Sequential edits to an antibody Fv against a Roseburia acylphosphatase

The target was an acylphosphatase from Roseburia, or possibly one domain of it: MEIRQHLNVYGRVQGVGFRYRAKRMADALELTGTVRNMEDGSVELEVQGDDRLIEEYIDRLCHSSYIFVSRIERCDREPVSEQDFRILDYY

The starting Fv, numbered sequentially along its heavy (H:) and light (L:) chains, was: VH: QVQLVQSGAEVKKPGASVKVSCKASGYTFTFYFINWVRQAPGQGLEWMGWINPEDGDTNYAQKVQGRVTMTADTSTSTAYMDLRSLRSDDTAVYYCAREERDRSPTVIVLSWVWGQGTTVTVSS VL: DIVMTQTPLSLSVTPGQPASISCKSSQSLLYNKRNTFLYWYLQKPGQPPQLLIYEASYRLSGVPDRFSGSGSGTDFTLKISRVEAEDVGIYYCMQKLSRRYTFGQGTKVEIK

Predicted structure:
């Protein structure tokens, strides 16, 4: 079933290659959405696609020797028309 | 339903080796590290190391460095901990453990799922 | 390795009375001014350890509100406002600042 989720990711997640990993894994699972660093040191993700693949995506995001996810806050969003997964930068 | 099922109890003499297995099910084995933790009788928990089954990378506690080898067989979803040159103070229950997501709808937190433990007794 | 030091190592408590356990780390567990990688576990008799408190102060879902965690940096406290018979066991602090995890020595809590 196609769904969209908003994720706020906390832990050792900035400056450790997390956004690149998030994009690579979304592309491999054919998920769309966005990822960006937040000023509070967390990472904001929106991810859209098959609900089972989104659960696998979250499992994979937690796995790294150098990236440590301590918690994820998530909520549902309405799906949108979207073709890819993008890394967003502000300023 | 993540499960970690460990091999049975072992009795060993000083100087021998022991290899404890930990068979994983209910998840994609290569996505998570397997940690090994031991607990001597009447003592606290002692982290021994982890293995990353995806690439075989390991990290060992200083106290057991040089005596322990951790491996993983991705074809059988089984992790192994091999402890060599056993001493009487290696007598302990040995646990494998893996982080698991709490399935909360709004906040995901990682806690550990533990194997049932393997008693290793080292005596003359 | 980061050394975790718990005090006391044993605690005998009259039912219904409070208990307090201290944990000190050899270095700060605060990451990037935000996340504190300190966790509290309870190992009940005959059971594997179970998580109670994550990130120093947050209770895991299903953990009674008589448990509270506090502290930051290197000094942490677990409090039980009213100890009950089911709270018997060994309490551990654990750090996850790096993937070289370490536990405190444990605090055995008993009913007197």
């Amino acid at each position: 079933m196609e769904i969209r989720q908003h994720l706020n990711v906390y832990g050792r997640v900035q400056g450790v290659g997390f956004r690149y990993r998030a994009k690579r894994m979304a592309d491999a699972l054919e998920l769309t959405g966005t990822v960006r660093n937040m000023e509070d040191g967390s990472v904001e993700l929106e991810v859209q696609g098959d609900d089972r693949l989104i659960e696998e995506y979250i499992d994979r995001l937690c796995h790294s020797s150098y990236i440590f996810v301590s918690r994820i806050e998530r909520c549902d969003r309405e799906p949108v028309s979207e073709q890819d997964f993008r890394i967003l930068d502000y300023y | 339903q993540v499960q970690l099922v460990q091999s049975g109890a072992e009795v060993k003499k000083p100087g021998a080796s022991v290899k404890v297995s930990c068979k994983a099910s209910g998840y994609t084995f290569t996505f998570y590290f397997i940690n090994w933790v031991r607990q001597a009788p009447g003592q606290g928990l002692e982290w021994m190391g982890w293995i990353n089954p995806e690439d075989g990378d390991t990290n060992y506690a200083q106290k057991v460095q040089g005596r322990v080898t951790m491996t993983a067989d991705t074809s059988t979803s089984t992790a192994y901990m091999d402890l060599r040159s056993l001493r009487s103070d290696d007598t302990a229950v040995y646990y494998c453990a893996r982080e698991e997501r709490d399935r909360s709808p709004t906040v995901i937190v990682l806690s550990w799922v533990w194997g049932q433990g393997t008693t290793v007794t080292v005596s003359s | 390795d980061i050394v975790m030091t718990q005090t006391p190592l044993s605690l005998s408590v009259t039912p219904g009375q409070p208990a307090s356990i201290s944990c000190k780390s050899s270095q700060s567990l605060l990451y990037n001014k935000r996340n504190t990688f300190l966790y509290w576990y309870l190992q009940k008799p005959g059971q594997p350890p179970q998580l109670l408190i994550y990130e120093a102060s947050y209770r895991l879902s299903g953990v009674p509100d008589r448990f509270s965690g506090s502290g930051s940096g290197t000094d942490f406290t677990l409090k039980i406002s009213r100890v009950e018979a089911e709270d018997v066991g060994i309490y551990y602090c654990m750090q996850k600042l790096s993937r070289r995890y370490t536990f405190g020595q444990g605090t055995k809590v008993e009913i007197k």

All structures and outcomes are model predictions rather than measurements, and real binding may differ.

In round 1, once L:Y31F and L:R34K were introduced, the Fv became a weaker predicted binder. In CDR-L1, L:Tyr31 had rested on target Gly11 and Arg12, and L:Arg34 had hydrogen-bonded to the backbone of target Asp40. The variant could not be placed reliably, so the cost of losing the hydroxyl or the guanidinium remained unclear.

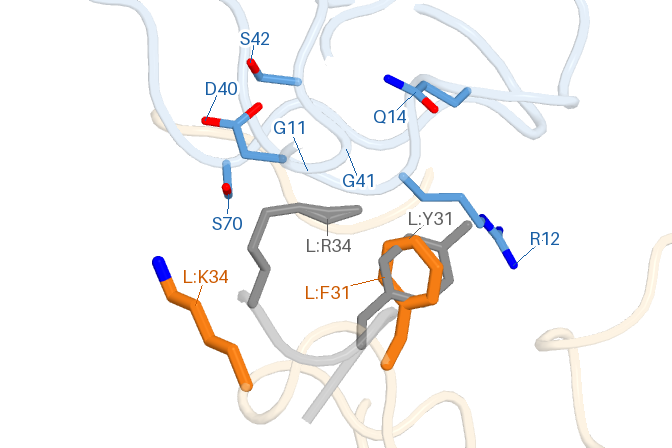
L:Y31F and L:R34K near target Gly11, Arg12 and Asp40, with old side chains in gray, new ones in orange and target residues in blue. The close-ups each come from a single predicted structure, whose polar contacts are dashed; the discussion ignores those that don't recur across predictions.

In round 2, against the starting design, H:W50Y with L:E55S lowered predicted affinity. H:Trp50 had only grazed target Ser65, whereas L:Glu55, in CDR-L2, had formed a hydrogen bond with target Ser70 and a salt bridge with Arg71. No dependable pose emerged, but serine lacks the charge for that bridge.

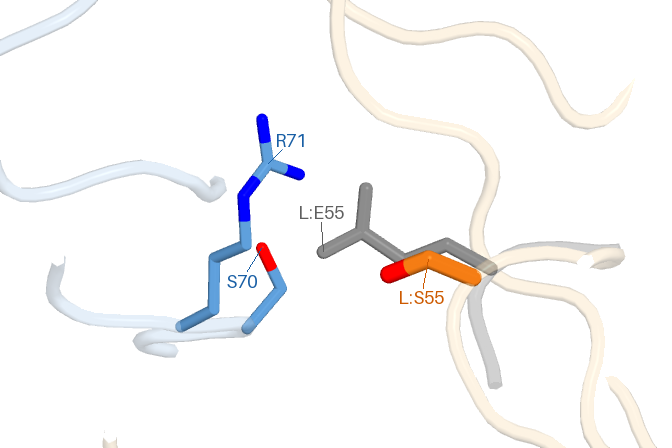
L:E55S beside target Ser70 and Arg71.

In round 3, with L:Y54S and L:E55Q, the modelled hold on the target loosened. The framework residue L:Tyr54 had made only marginal contact with target Arg71. The pose was again uncertain, although neutral glutamine could not have reproduced the salt bridge of L:Glu55.

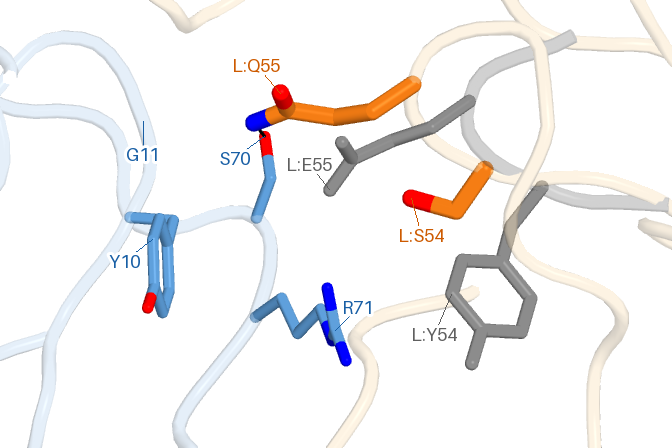
L:E55Q and L:Y54S near target Ser70 and Arg71.

In round 4, once H:P105S and L:K96A were introduced, the Fv became a tighter predicted binder. In CDR-L3, L:Ala96 packed against target Phe68 as the lysine had, without bringing a charge near the ring. In CDR-H3, H:Ser105 gave up the proline's faint contact with target Arg74. H:Arg103 gained a salt bridge to target Asp59 and H:Val107 met Arg71, while H:Arg101 left Glu55 and Ile58 for Cys62. Removing the proline may have let the loop resettle. Both edits were kept.

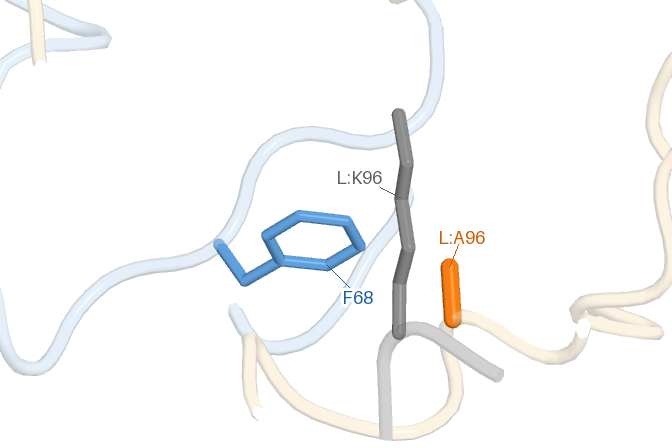
L:K96A beside target Phe68.

In round 5, relative to the new best design, H:F33N with the reversion H:S105P lowered predicted affinity. H:Phe33, in CDR-H1, had covered target His63, Ser64 and Ser65, whereas the smaller asparagine found no stable contact. H:Glu54 also lost its hydrogen bond to target His63. The restored proline brushed target Arg74, and H:Val107 left Arg71, so either edit could have contributed.

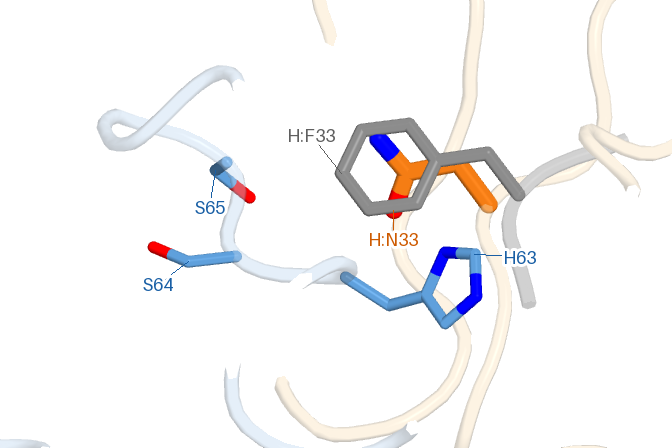
H:F33N beside target His63, Ser64 and Ser65.

In round 6, with H:F33Y and L:R34Y, the modelled hold loosened greatly. L:Arg34 had been lying against target Tyr10 and forming a salt bridge with Asp40, which tyrosine cannot do. The added hydroxyl on H:Tyr33 may also have fitted poorly, but without a trustworthy pose this was conjecture.

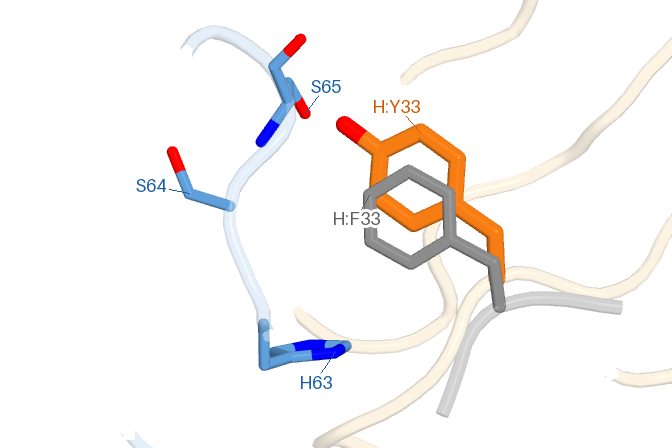
H:F33Y, laid onto the earlier design's pose, near target His63, Ser64 and Ser65.

In round 7, once H:F33V and L:E55H were introduced, the Fv became a much weaker predicted binder. The complex could not be modelled with confidence. The pair removed both the ring covering target His63 to Ser65 and the negative charge facing Arg71, and either loss was a plausible cause.

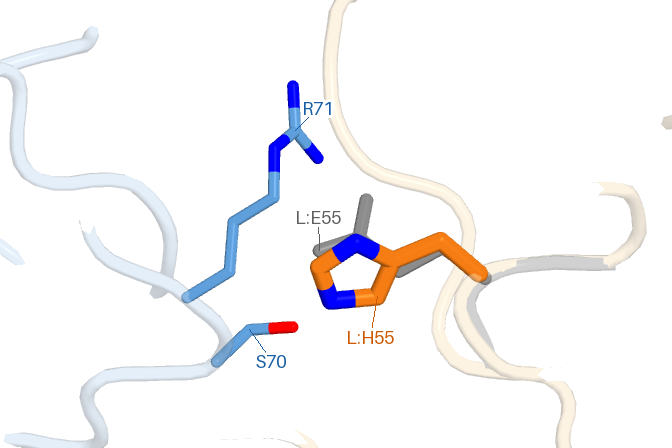
L:E55H, laid onto the earlier design's pose, near target Ser70 and Arg71.

In round 8, against the best design so far, H:D55A with L:Y54L raised predicted affinity. Neither H:Asp55 nor its replacement in CDR-H2 engaged the target steadily, and L:Leu54 only skimmed target Ser70 and Arg71, the latter of which the tyrosine had packed against. Any benefit was probably indirect: L:Tyr58 moved onto target Arg71, H:Arg101 formed a salt bridge with Asp59, and L:Tyr31 left Gly11 and hydrogen-bonded to the Gln14 backbone. Both edits were carried forward.

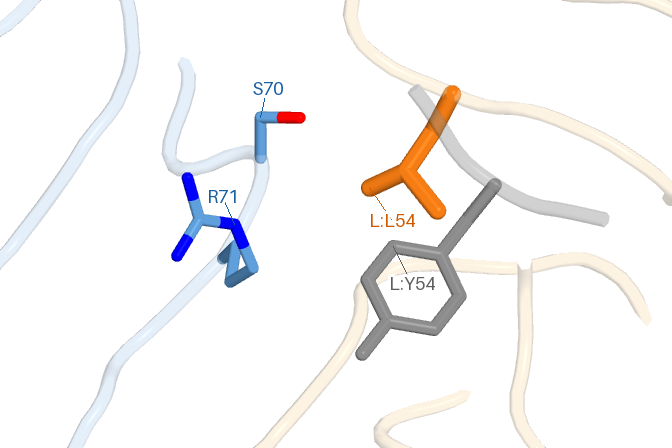
L:Y54L beside target Ser70 and Arg71.

In round 9, with H:R101Y and L:E55Y, the modelled hold loosened sharply. The edits removed the charges behind two salt bridges, from H:Arg101 to target Asp59 and from L:Glu55 to target Arg71. No credible pose was obtained to show which mattered more.

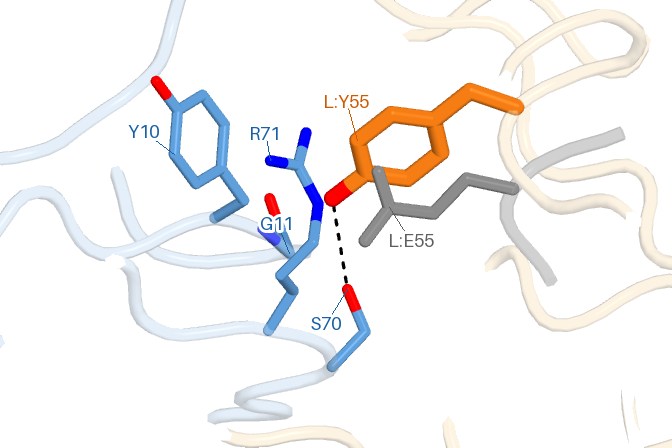
L:E55Y near target Ser70 and Arg71.

In round 10, once H:R101Y and L:F37Y were introduced, the Fv became a tighter predicted binder. H:Tyr101 gave up the salt bridge to target Asp59 but packed against Cys62 and Val69 and hydrogen-bonded to the Val69 backbone, a setting suited to a ring with a polar tip. L:Tyr37 kept the phenylalanine's contacts with target Arg12 and Phe68, though not Gly11. Both edits were retained. Because round 9 had shared H:R101Y, its decline probably arose from L:E55Y.

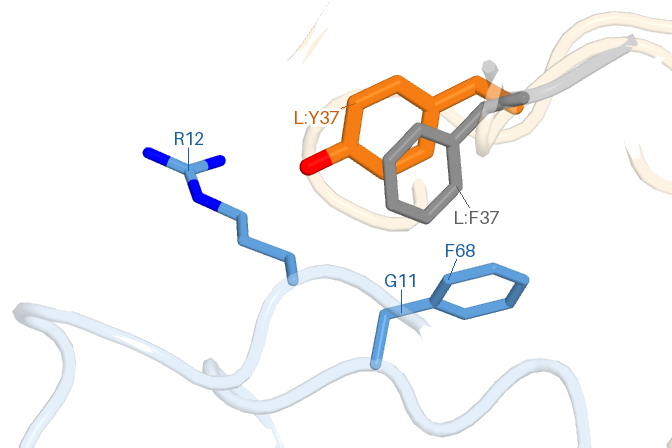
L:F37Y beside target Gly11, Arg12 and Phe68.

In round 11, compared with that design, H:E100G with L:S98G raised predicted affinity. H:Glu100 had made no lasting contact, L:Ser98 had just reached target Arg12, and neither glycine held the target. Nearby, the backbone of H:Ser104 hydrogen-bonded to target Arg74, and H:Arg103 no longer sat close to that like charge. Glycine may have let the loops adjust, though the contacts did not establish this. Both edits were adopted.

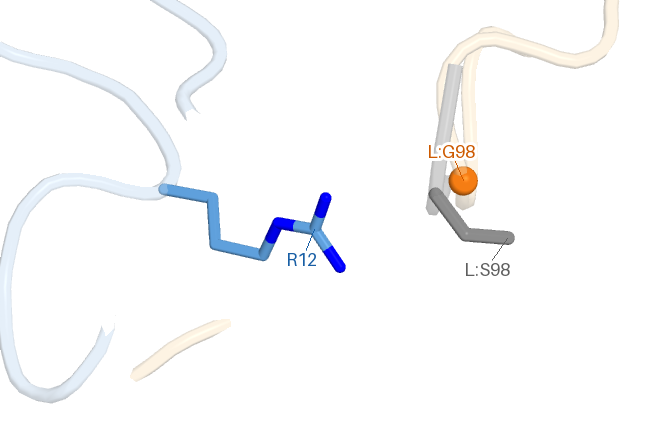
L:S98G near target Arg12.

In round 12, with H:D57W and H:I108F, the modelled hold loosened considerably. H:Trp57 packed against target Ser65 in place of the aspartate's hydrogen bond. H:Phe108 preserved the isoleucine's contacts with target Ile58, Ile72 and Arg74, but L:Tyr39 lost target Phe68 and Ser70, and L:Leu54 lost Arg71. The added bulk may have shifted the light chain, although the contacts hardly explained so large a decline.

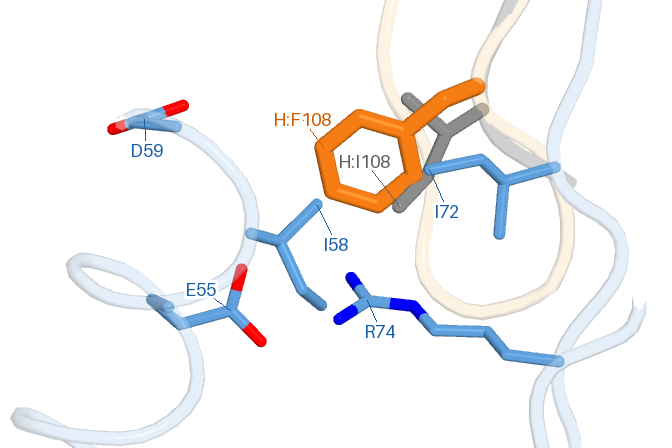
H:I108F among target Ile58, Ile72 and Arg74.

In round 13, once H:S104P and L:E55S were introduced, the Fv became a far weaker predicted binder. H:Pro104 lost the backbone hydrogen bond to target Arg74, and H:Arg103 again approached that positive charge. L:Ser55 scarcely reached target Ser70 and Arg71, forfeiting both the hydrogen bond and the salt bridge. Every replacement of L:Glu55 had accompanied a predicted decline, although none was made alone.

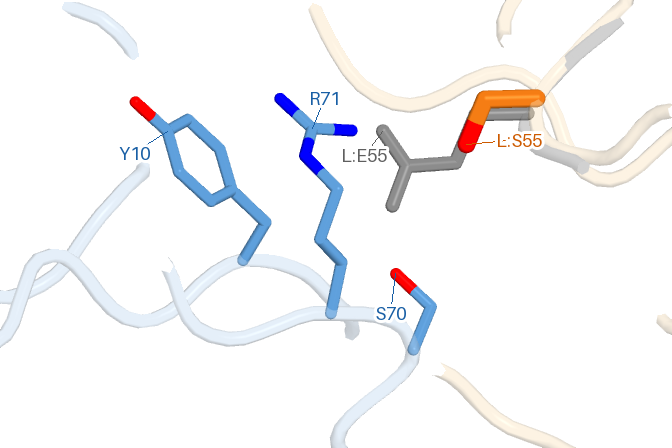
L:E55S near target Tyr10, Ser70 and Arg71.

In round 14, against the best design so far, H:N52T with H:I108W lowered predicted affinity. H:Thr52 lost the asparagine's hydrogen bond to target His63. H:Trp108 stayed on target Ile58 and Ile72 but exchanged Arg74 for Asp59, while the hydrogen bonds from H:Asp57, H:Ser104 and L:Tyr39 disappeared. Together with round 12, this suggested that an aromatic ring suited the site less well than isoleucine.

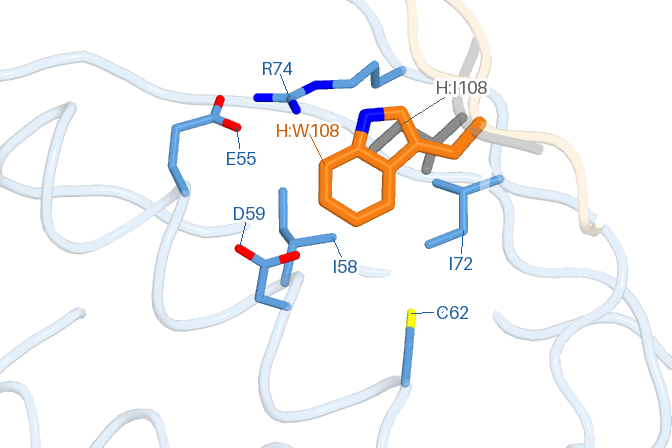
H:I108W among target Ile58, Asp59, Ile72 and Arg74.

In round 15, with L:Y58V and L:R99Q, the modelled hold loosened markedly. L:Val58 no longer reached target Arg71, against which the tyrosine had lain. L:Gln99 still packed on target Phe68 but lost the arginine's hydrogen bonds to the backbone of Ser64 and Ile67. Both shorter side chains gave up contacts, so their effects could not be separated.

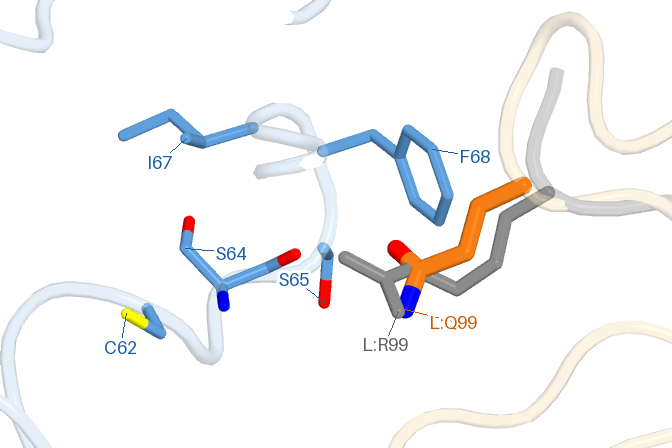
L:R99Q near target Ser64, Ile67 and Phe68.

In round 16, once H:V107I and L:Y39R were introduced, the Fv was predicted to bind about as tightly as before. H:Ile107 replaced the valine's packing on target Arg71 with glancing contacts. L:Arg39 lost the tyrosine's contact with target Phe68 and its hydrogen bond to Ser70, while H:Leu110 settled against Ser70, perhaps compensating. The edits were not kept.

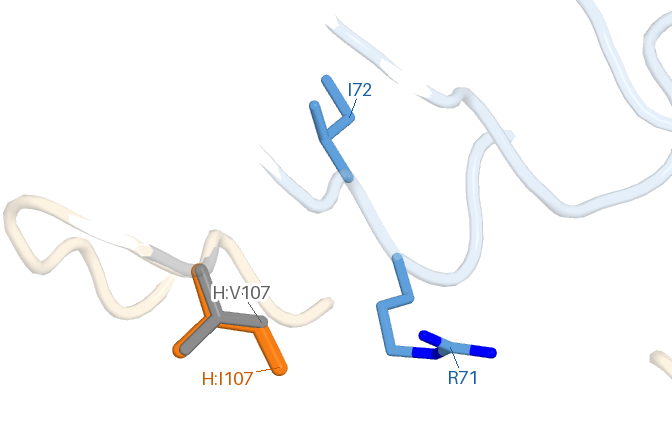
H:V107I beside target Arg71 and Ile72.

The best design overall came from round 11 and carried H:D55A, H:E100G, H:R101Y, H:P105S, L:F37Y, L:Y54L, L:K96A and L:S98G. It had a confidently modelled interface and was predicted to bind far more tightly than the starting Fv. Its sequence was: VH: QVQLVQSGAEVKKPGASVKVSCKASGYTFTFYFINWVRQAPGQGLEWMGWINPEAGDTNYAQKVQGRVTMTADTSTSTAYMDLRSLRSDDTAVYYCAREGYDRSSTVIVLSWVWGQGTTVTVSS VL: DIVMTQTPLSLSVTPGQPASISCKSSQSLLYNKRNTYLYWYLQKPGQPPQLLILEASYRLSGVPDRFSGSGSGTDFTLKISRVEAEDVGIYYCMQALGRRYTFGQGTKVEIK

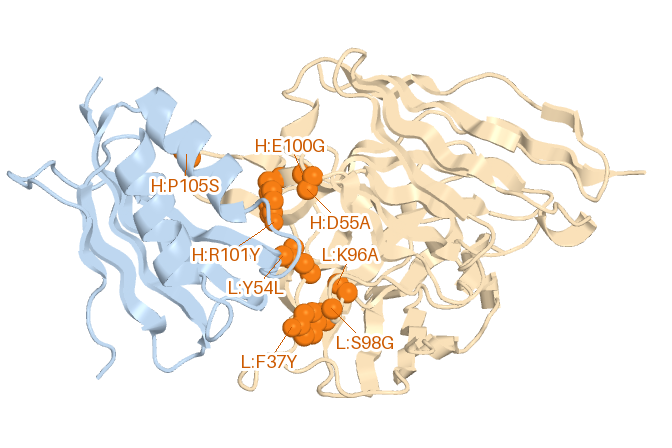
The final complex, with the target in pale blue, the binder in pale orange and side chains that differ from the start as orange spheres.

The predictions favored a binder whose CDR-H3 paired its backbone with the target strand, through H:Thr106, H:Ile108 and H:Leu110 opposite Arg74, Ile72 and Ser70. The preferred side chains there were isoleucine at H:108 against target Ile58 and Ile72, and tyrosine at H:101 against Cys62 and Val69, with H:Arg103 meeting the acidic Glu55 and Asp59. Target Arg71 was best served by the negative charge of L:Glu55 and the ring of L:Tyr58, and target Asp40 by the positive charge of L:Arg34. The target loop from His63 to Ile67 favored phenylalanine at H:33 and hydrogen bonds from H:Asn52, H:Asp57 and L:Arg99, while small residues at L:96 and L:98 suited the region near target Phe68 and Arg12.

The predictions argued against removing the charge of L:Glu55, replacing H:Phe33 or L:Arg34, placing aromatic rings at H:108 or proline at H:104 or H:105, and shortening L:Tyr58 or L:Arg99. Because edits were always made in pairs, each of these preferences remained an inference.